The target is a DUF4177 domain-containing protein from Geodermatophilaceae.

Target sequence: MPAPARAPGLGGLGWATGYRLGVPTWEYASVITANDAESQRAGVSVKLPGGQSERQQGDTSSVLNRLGSEGWELVSYHSSGAGTWGFEQFWLKRQSGS

Starting nanobody, numbered sequentially along the chain: EVQLVESGGGLVQPGGSLRLSCAASGSIVDVFAMAWYRQAPGKGRELVAGILDSDRTNYADSVKGRFTISRDNAKNTLYLQMNSLRPEDTAVYYCAFLASLPGSVGYTFYWGQGTLVTVSS

Modelled complex:
């Protein structure tokens, strides 16, 4: 057997560098918000991997844009409400090391 | 496991008062919101009062000025002071916590079993 993919110009594209490339792994975060009946933001919390949470002021877009600048991608949105309270939860992911 | 246990319900005359308590146990690491809901026979469950971890509160219009939601500093016990009770306040009252568990990145509602309040002459 020729050495797999070692000689330049031997073997197709020389993907020996693909020797067991790790499968992508993901880490997740969430943003939860509370709104009252007048759509006023009553609370925002960001929860990061490891259970760390941060209460924040400001609107949801600002929080999501900041997380986006840190590599987080929004992947799911859920809302729930009862009476005059609305709660929204956003789940985000980013690729973690492998 | 998270367990929420309500207490303080009972039979009371119109105009009377009751104080409901809800104690949480288990491995809650983060509570974002707590609330009291109620459900009268044959009706849907409705929000009575809510409180955020910032202590901001909200009340259903039907209970404003008569009911007060509060919590202790440990955030593991929720209260509802109900004054000037009326027959239409008769319902099963449920506490709910919107909280996360250790290692979780999300929040989930946890519900108690309910405590019956009957307001009748």

Every structure here is a prediction, and every verdict on binding is computed from those models rather than measured.

The first design makes the edits V29D and A33M in the binder's CDR1, and the pair is expected to help. V29 has no lasting contact with the target, whereas D29 forms a salt bridge with target K47 and a hydrogen bond to target S53, taking over both roles from binder D30. A33 reaches only target F87, while the longer, flexible methionine also lies against target W85. A carboxylate suits a lysine and a hydrophobic chain suits aromatic rings, so either edit could account for the gain. Both enter the parent sequence, the best design so far, on which the next edits are made.

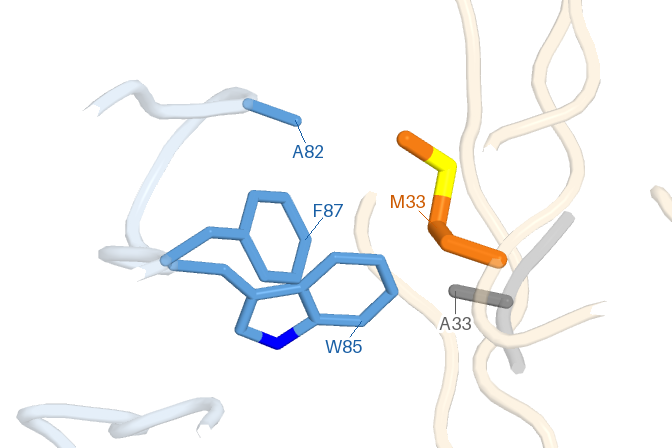
A33M is shown with target A82, W85 and F87, with the old side chain in gray, the new one in orange and target residues in blue. Throughout, dashed lines are the polar contacts of just the one model drawn; the text follows the consensus of the predictions, so the two can differ.

F32L, a lone edit in CDR1, is favored by the calculation. The phenylalanine spreads over target I32, T33, A34, S45 and F87, and the leucine keeps only I32 and F87. Elsewhere, binder M33 reaches target A82 and binder S104 gains a hydrogen bond to target K47. The smaller side chain may let its neighbors settle more comfortably, a reminder that touching more residues need not mean a better fit. L32 is carried forward.

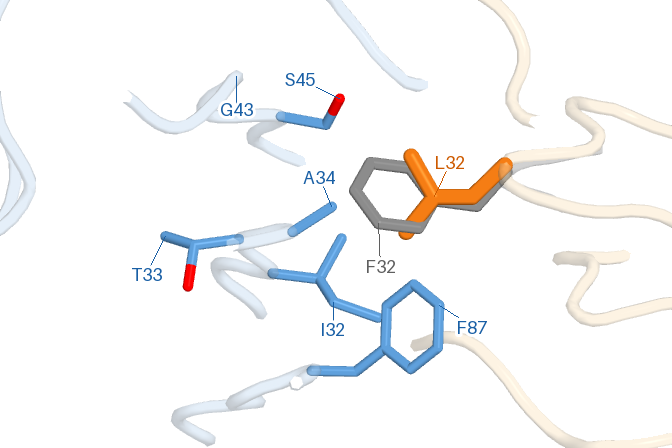
F32L is shown beside target I32, T33, A34, G43, S45 and F87.

Combining D29E, L52R and G103D is expected to hurt badly. Glutamate 29 keeps the salt bridge with target K47 but loses the aspartate's hydrogen bonds to target S53 and its contact with Q52, perhaps because it is one carbon too long. In CDR2, R52 gains a salt bridge with target D36 but gives up the leucine's contact with F87, and binder L32 also leaves that ring. D103 in CDR3 finds no stable partner. The new charge pair seems poor compensation for these losses, and the parent sequence stands.

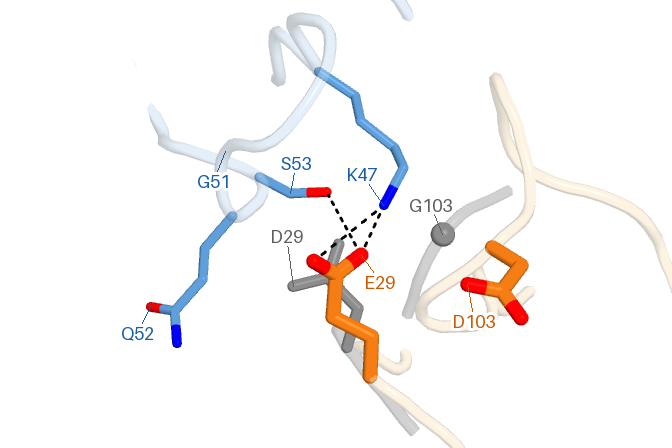
D29E and G103D are shown with target K47, G51, Q52 and S53.

The calculation strongly disfavors the next design, D30H with L98I and S104G. In the parent sequence, binder D30 rests against target S53, L98 covers target F87, and S104 hydrogen bonds to target K47 through both backbone and side chain. The edits remove a negative charge, move a branch point and delete a hydroxyl. The model cannot place this nanobody reliably, so there are no new contacts to show which change matters. None is kept.

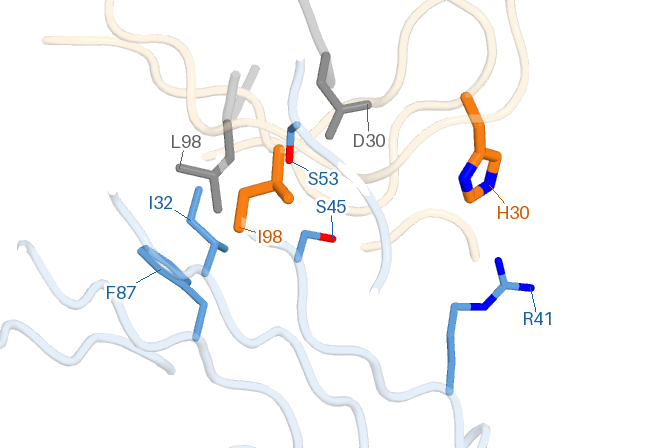
L98I and D30H are shown with target I32, R41, S45, S53 and F87.

L98I paired with G106S, both in CDR3, is also expected to hurt a great deal. I98 still meets target F87, and S106 presses against target W91, which the glycine only grazes. The visible loss lies in CDR1, where binder D29 lets go of target Q52 and S53. Isoleucine branches closer to the backbone than leucine, and serine has less backbone freedom than glycine, so either might disturb how the loops sit. Both designs containing L98I fare poorly, though neither isolates it, and the parent sequence is retained.

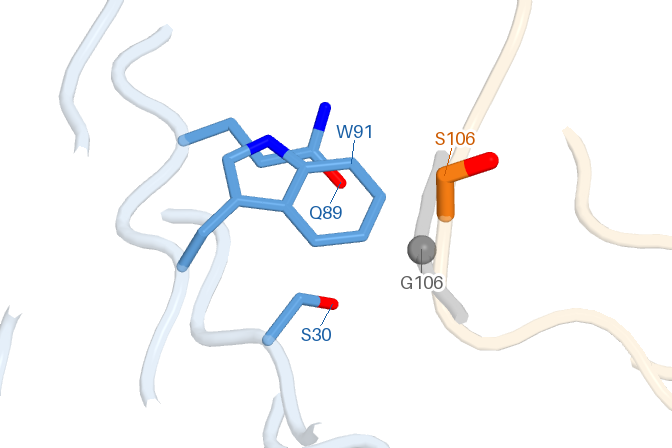
G106S is shown next to target S30, Q89 and W91.

Introducing three aromatics, T57Y, P102F and S104Y, is expected to make little difference. Binder position 57 stays at the fringe of target W85, and F102 gains contact with target Q52. Y104 loses the serine's side-chain hydrogen bond to target K47 but keeps the backbone one, while binder D29 and S100 each lose a hydrogen bond to target S53. The gains and losses may simply cancel, and the edits are not adopted.

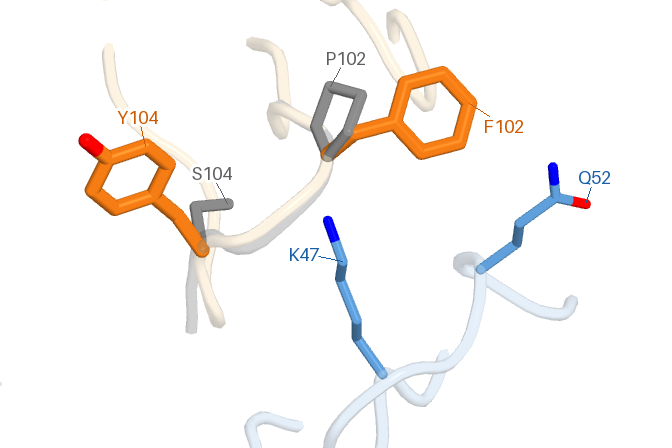
S104Y and P102F are shown with target K47 and Q52.

A design with D29W, I51W and R56Y is heavily disfavored by the calculation. Tryptophan 29 makes no consistent contact, so the aspartate's links to target K47, Q52 and S53 disappear. In CDR2, W51 remains as marginal to target W85 as the isoleucine. Y56 hydrogen bonds to target D36 and S39 and lies against R41 and W85, but it cannot reproduce the arginine's salt bridge with D36. The nanobody shifts on the target, plausibly because it has lost charged anchors in both loops. The parent sequence is unchanged.

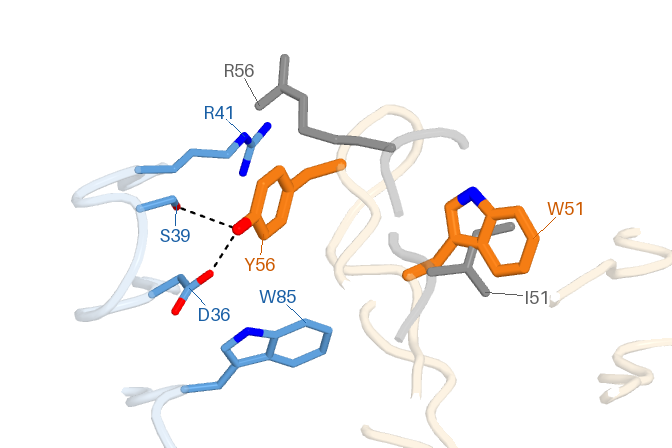
R56Y and I51W are shown with target D36, S39, R41 and W85, with the old binder laid onto the new pose.

With T57K, S104H and F109Y, the calculation shows no real preference. K57 stays peripheral, and H104 keeps only the backbone hydrogen bond to target K47, as tyrosine does at that position. In CDR3, the added hydroxyl of Y109 hydrogen bonds to target S80, which the phenylalanine hardly reaches. A new hydrogen bond near the edge of an interface may be worth little, since it replaces bonds to water. These edits are left behind.

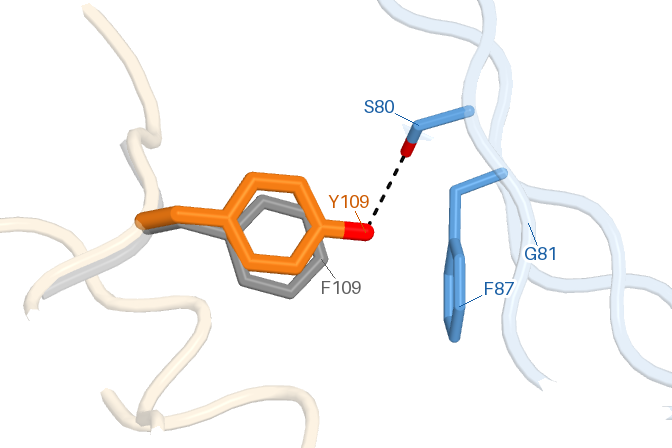
F109Y is shown with target S80, G81 and F87.

D30L, T57E and V105K together are expected to hurt severely. L30 touches target S53 as the aspartate does, but without its charge, and E57 remains on the outskirts. In CDR3, V105 nestles against target Y28, A29 and W91, while the lysine keeps only W91 and the backbone hydrogen bond to target S30. Binder L32 also loses target F87. A compact hydrophobic side chain probably suits the patch around target Y28 better than a long charged one, although the other edits may share the blame. The design is set aside.

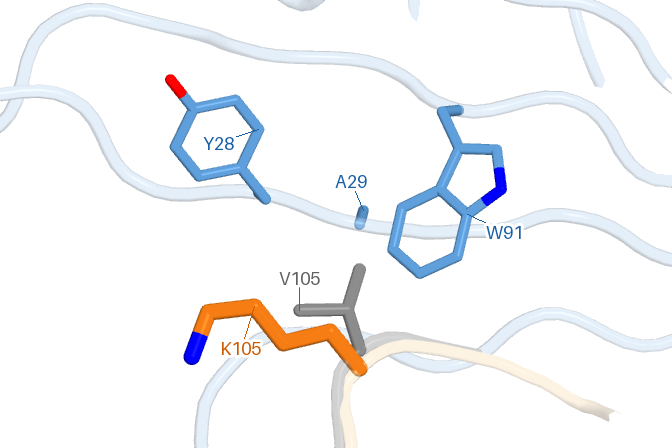
V105K is shown against target Y28, A29 and W91.

Three CDR3 edits, L101T, S104R and Y107Q, are strongly disfavored by the calculation. In the parent sequence, binder L101 and S104 both hydrogen bond to target K47, and Y107 lies over target I32 and S53, with hydrogen bonds to S53 and, through its backbone, to Q89. No trustworthy arrangement emerges for the edited binder. Losing the ring at 107 or bringing an arginine close to target K47 could each be responsible, but there are no contacts to check this against. Nothing is carried forward.

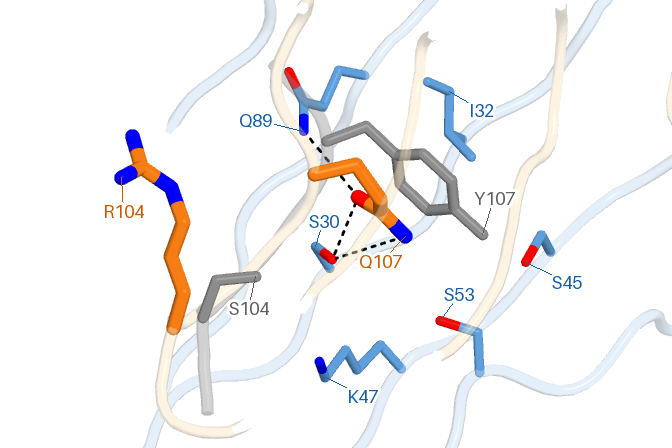
Y107Q and S104R are shown with target S30, I32, S45, K47, S53 and Q89.

Restoring the starting valine with D29V, alongside N58D in CDR2, is expected to hurt considerably. V29 again fails to engage the target, and binder L101 and S104 also lose hydrogen bonds to target K47. D58 keeps much of the asparagine's role at target T84 and W85, though it loses the hydrogen bond to the backbone of A82. Position 29 is the likelier cause, since every design that replaces its aspartate is disfavored, always in company with other edits. The parent sequence keeps D29 and N58.

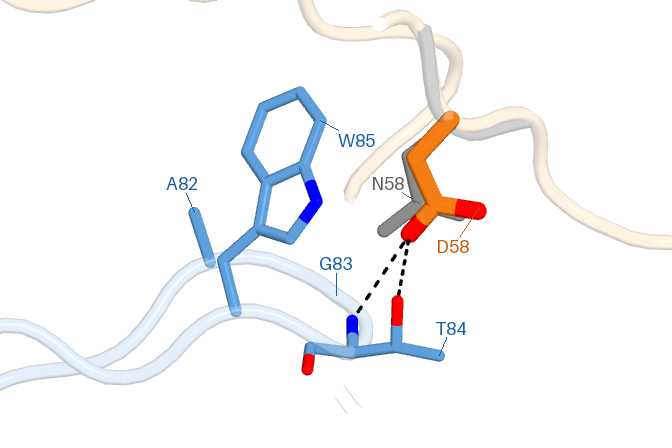
N58D is shown with target A82, G83, T84 and W85.

On its own, Y107W is expected to be about neutral. The larger ring extends the tyrosine's contact with target I32 and S53 to S45, V46, K47 and Q89, and the backbone hydrogen bond to Q89 survives. However, the tyrosine's hydrogen bond to target S53 goes, as does the one from binder S100. Broader coverage seems to be offset by the lost polar contacts, and the parent sequence stays as it is.

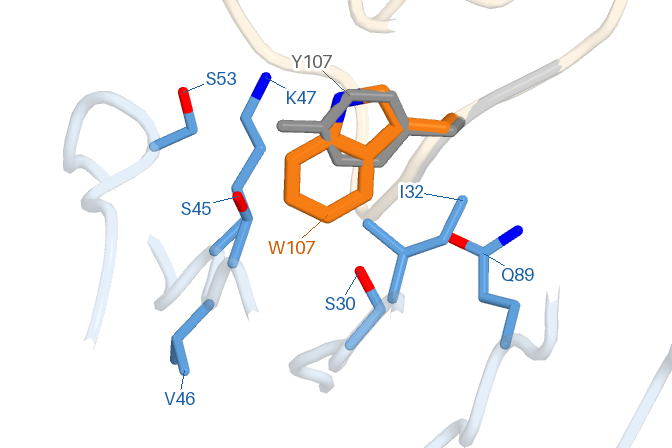
Y107W is shown with target S30, I32, S45, V46, K47, S53 and Q89.

The next design combines D53Y, N58W and Y107W, and the calculation favors it. In CDR2, Y53 lies against target R55 in place of the aspartate's salt bridge, and an aromatic face can be a good partner for arginine. W58 trades the asparagine's hydrogen bonds to target A82 and T84 for a broad surface over G83, T84 and W85. W107 sits much as in the previous design, now also reaching target S30. Because Y107W alone is neutral, the gain probably depends on one or both CDR2 edits, possibly in concert with it. All three join the parent sequence.

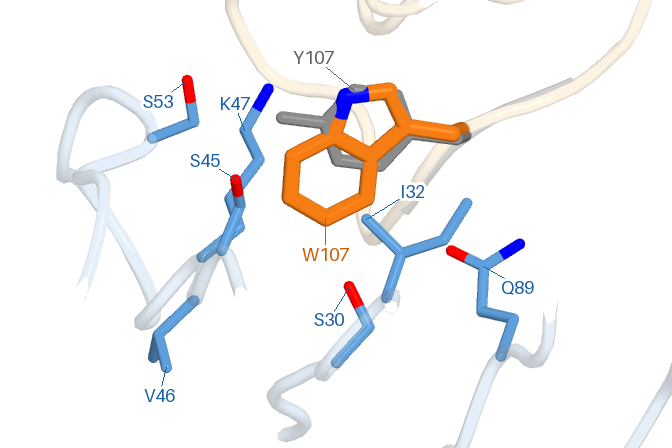
Y107W is shown in this design among target S30, I32, S45, V46, K47, S53 and Q89.

Applied to this new parent sequence, G50D, Y53W and V105L are expected to hurt greatly. D50 gains a hydrogen bond to target W85, and W53 adds target A34 and G43 to its contact with R55. L105 keeps the backbone hydrogen bond to target S30 but loses the valine's contact with Y28, just as lysine does. The contacts do not readily explain so large a drop, though placing a carboxylate by an aromatic surface, where there was only glycine, may be costly. The edits are dropped.

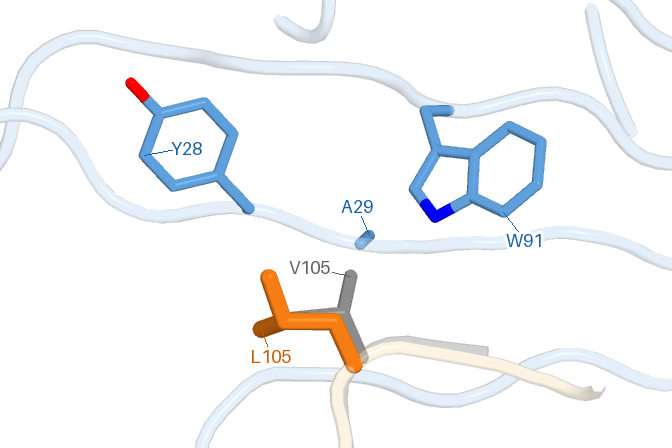
V105L is shown with target Y28, A29 and W91.

The single edit W107L is sharply disfavored by the calculation. Leucine retains target I32 and the backbone hydrogen bond to Q89, but gives up the ring's contacts with S30, S45, V46, K47, S53 and Q89. Binder D29 also loses its hold on target Q52 and S53. Since tyrosine and tryptophan both serve here, this position appears to need a large aromatic ring, which may also support CDR1 next door. Hydrophobicity alone seems insufficient, and W107 stays.

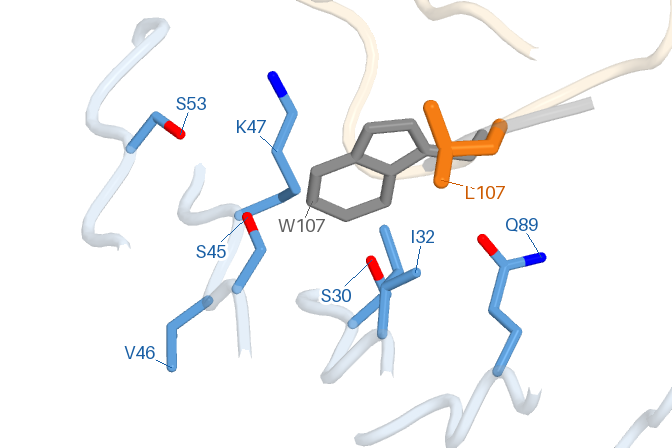
W107L is shown with target S30, I32, S45, V46, K47, S53 and Q89.

L52V, W58Y and G103Q are expected to hurt, though less drastically. The shorter V52 keeps target W85 but no longer reaches F87, and Y58 keeps target G83 and W85 but loses T84. Q103 finds no regular partner. Binder R56 also loses a salt bridge with target E38, and S104 a hydrogen bond to target K47. Thinner coverage around the target's aromatic residues is a plausible cause, and the parent sequence is kept.

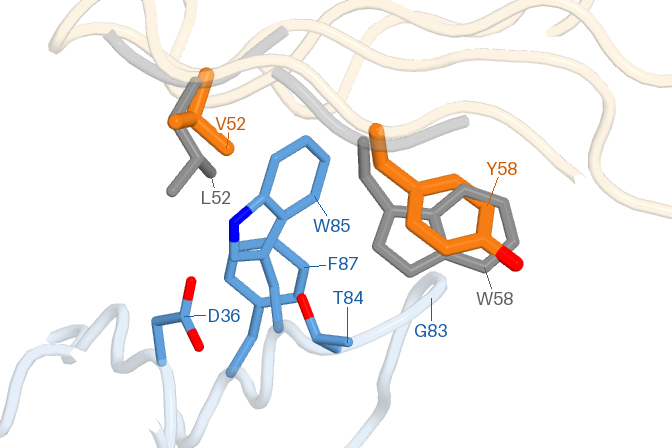
W58Y and L52V are shown with target D36, G83, T84, W85 and F87.

The best design overall therefore carries V29D, F32L, A33M, D53Y, N58W and Y107W. The calculation favors it by a wide margin over the starting nanobody and models its interface with confidence.

Final sequence: EVQLVESGGGLVQPGGSLRLSCAASGSIDDVLMMAWYRQAPGKGRELVAGILYSDRTWYADSVKGRFTISRDNAKNTLYLQMNSLRPEDTAVYYCAFLASLPGSVGWTFYWGQGTLVTVSS

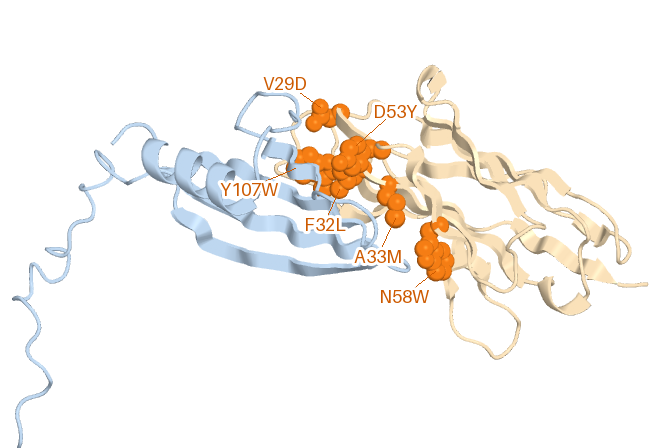
The whole final complex is shown with the target in pale blue, the binder in pale orange and the side chains that differ from the start as orange spheres.

Against this target, the predictions favor hydrophobic cover for the strand residues I32, W85 and F87, supplied by binder L32, M33, L52, L98 and W58. They favor a large aromatic at binder 107, lying between target I32, K47 and S53, and a compact valine at binder 105 against target Y28. Around these sit the polar anchors: a short acidic side chain at binder 29 for target K47 and S53, binder D30 and Y53 at target R55, and binder R56 facing target D36 and E38. The CDR3 backbone adds hydrogen bonds to target S30, K47 and Q89.

The clearest thing to avoid is trading the ring at binder 107 for a smaller aliphatic side chain. With less certainty, because those edits come in groups, the predictions also argue against replacing binder D29, D30, L52, L98 or V105, and against adding charge beside the target's aromatic patches. Binder positions 57, 104 and 109 tolerate some substitutions but show no expected gain from them.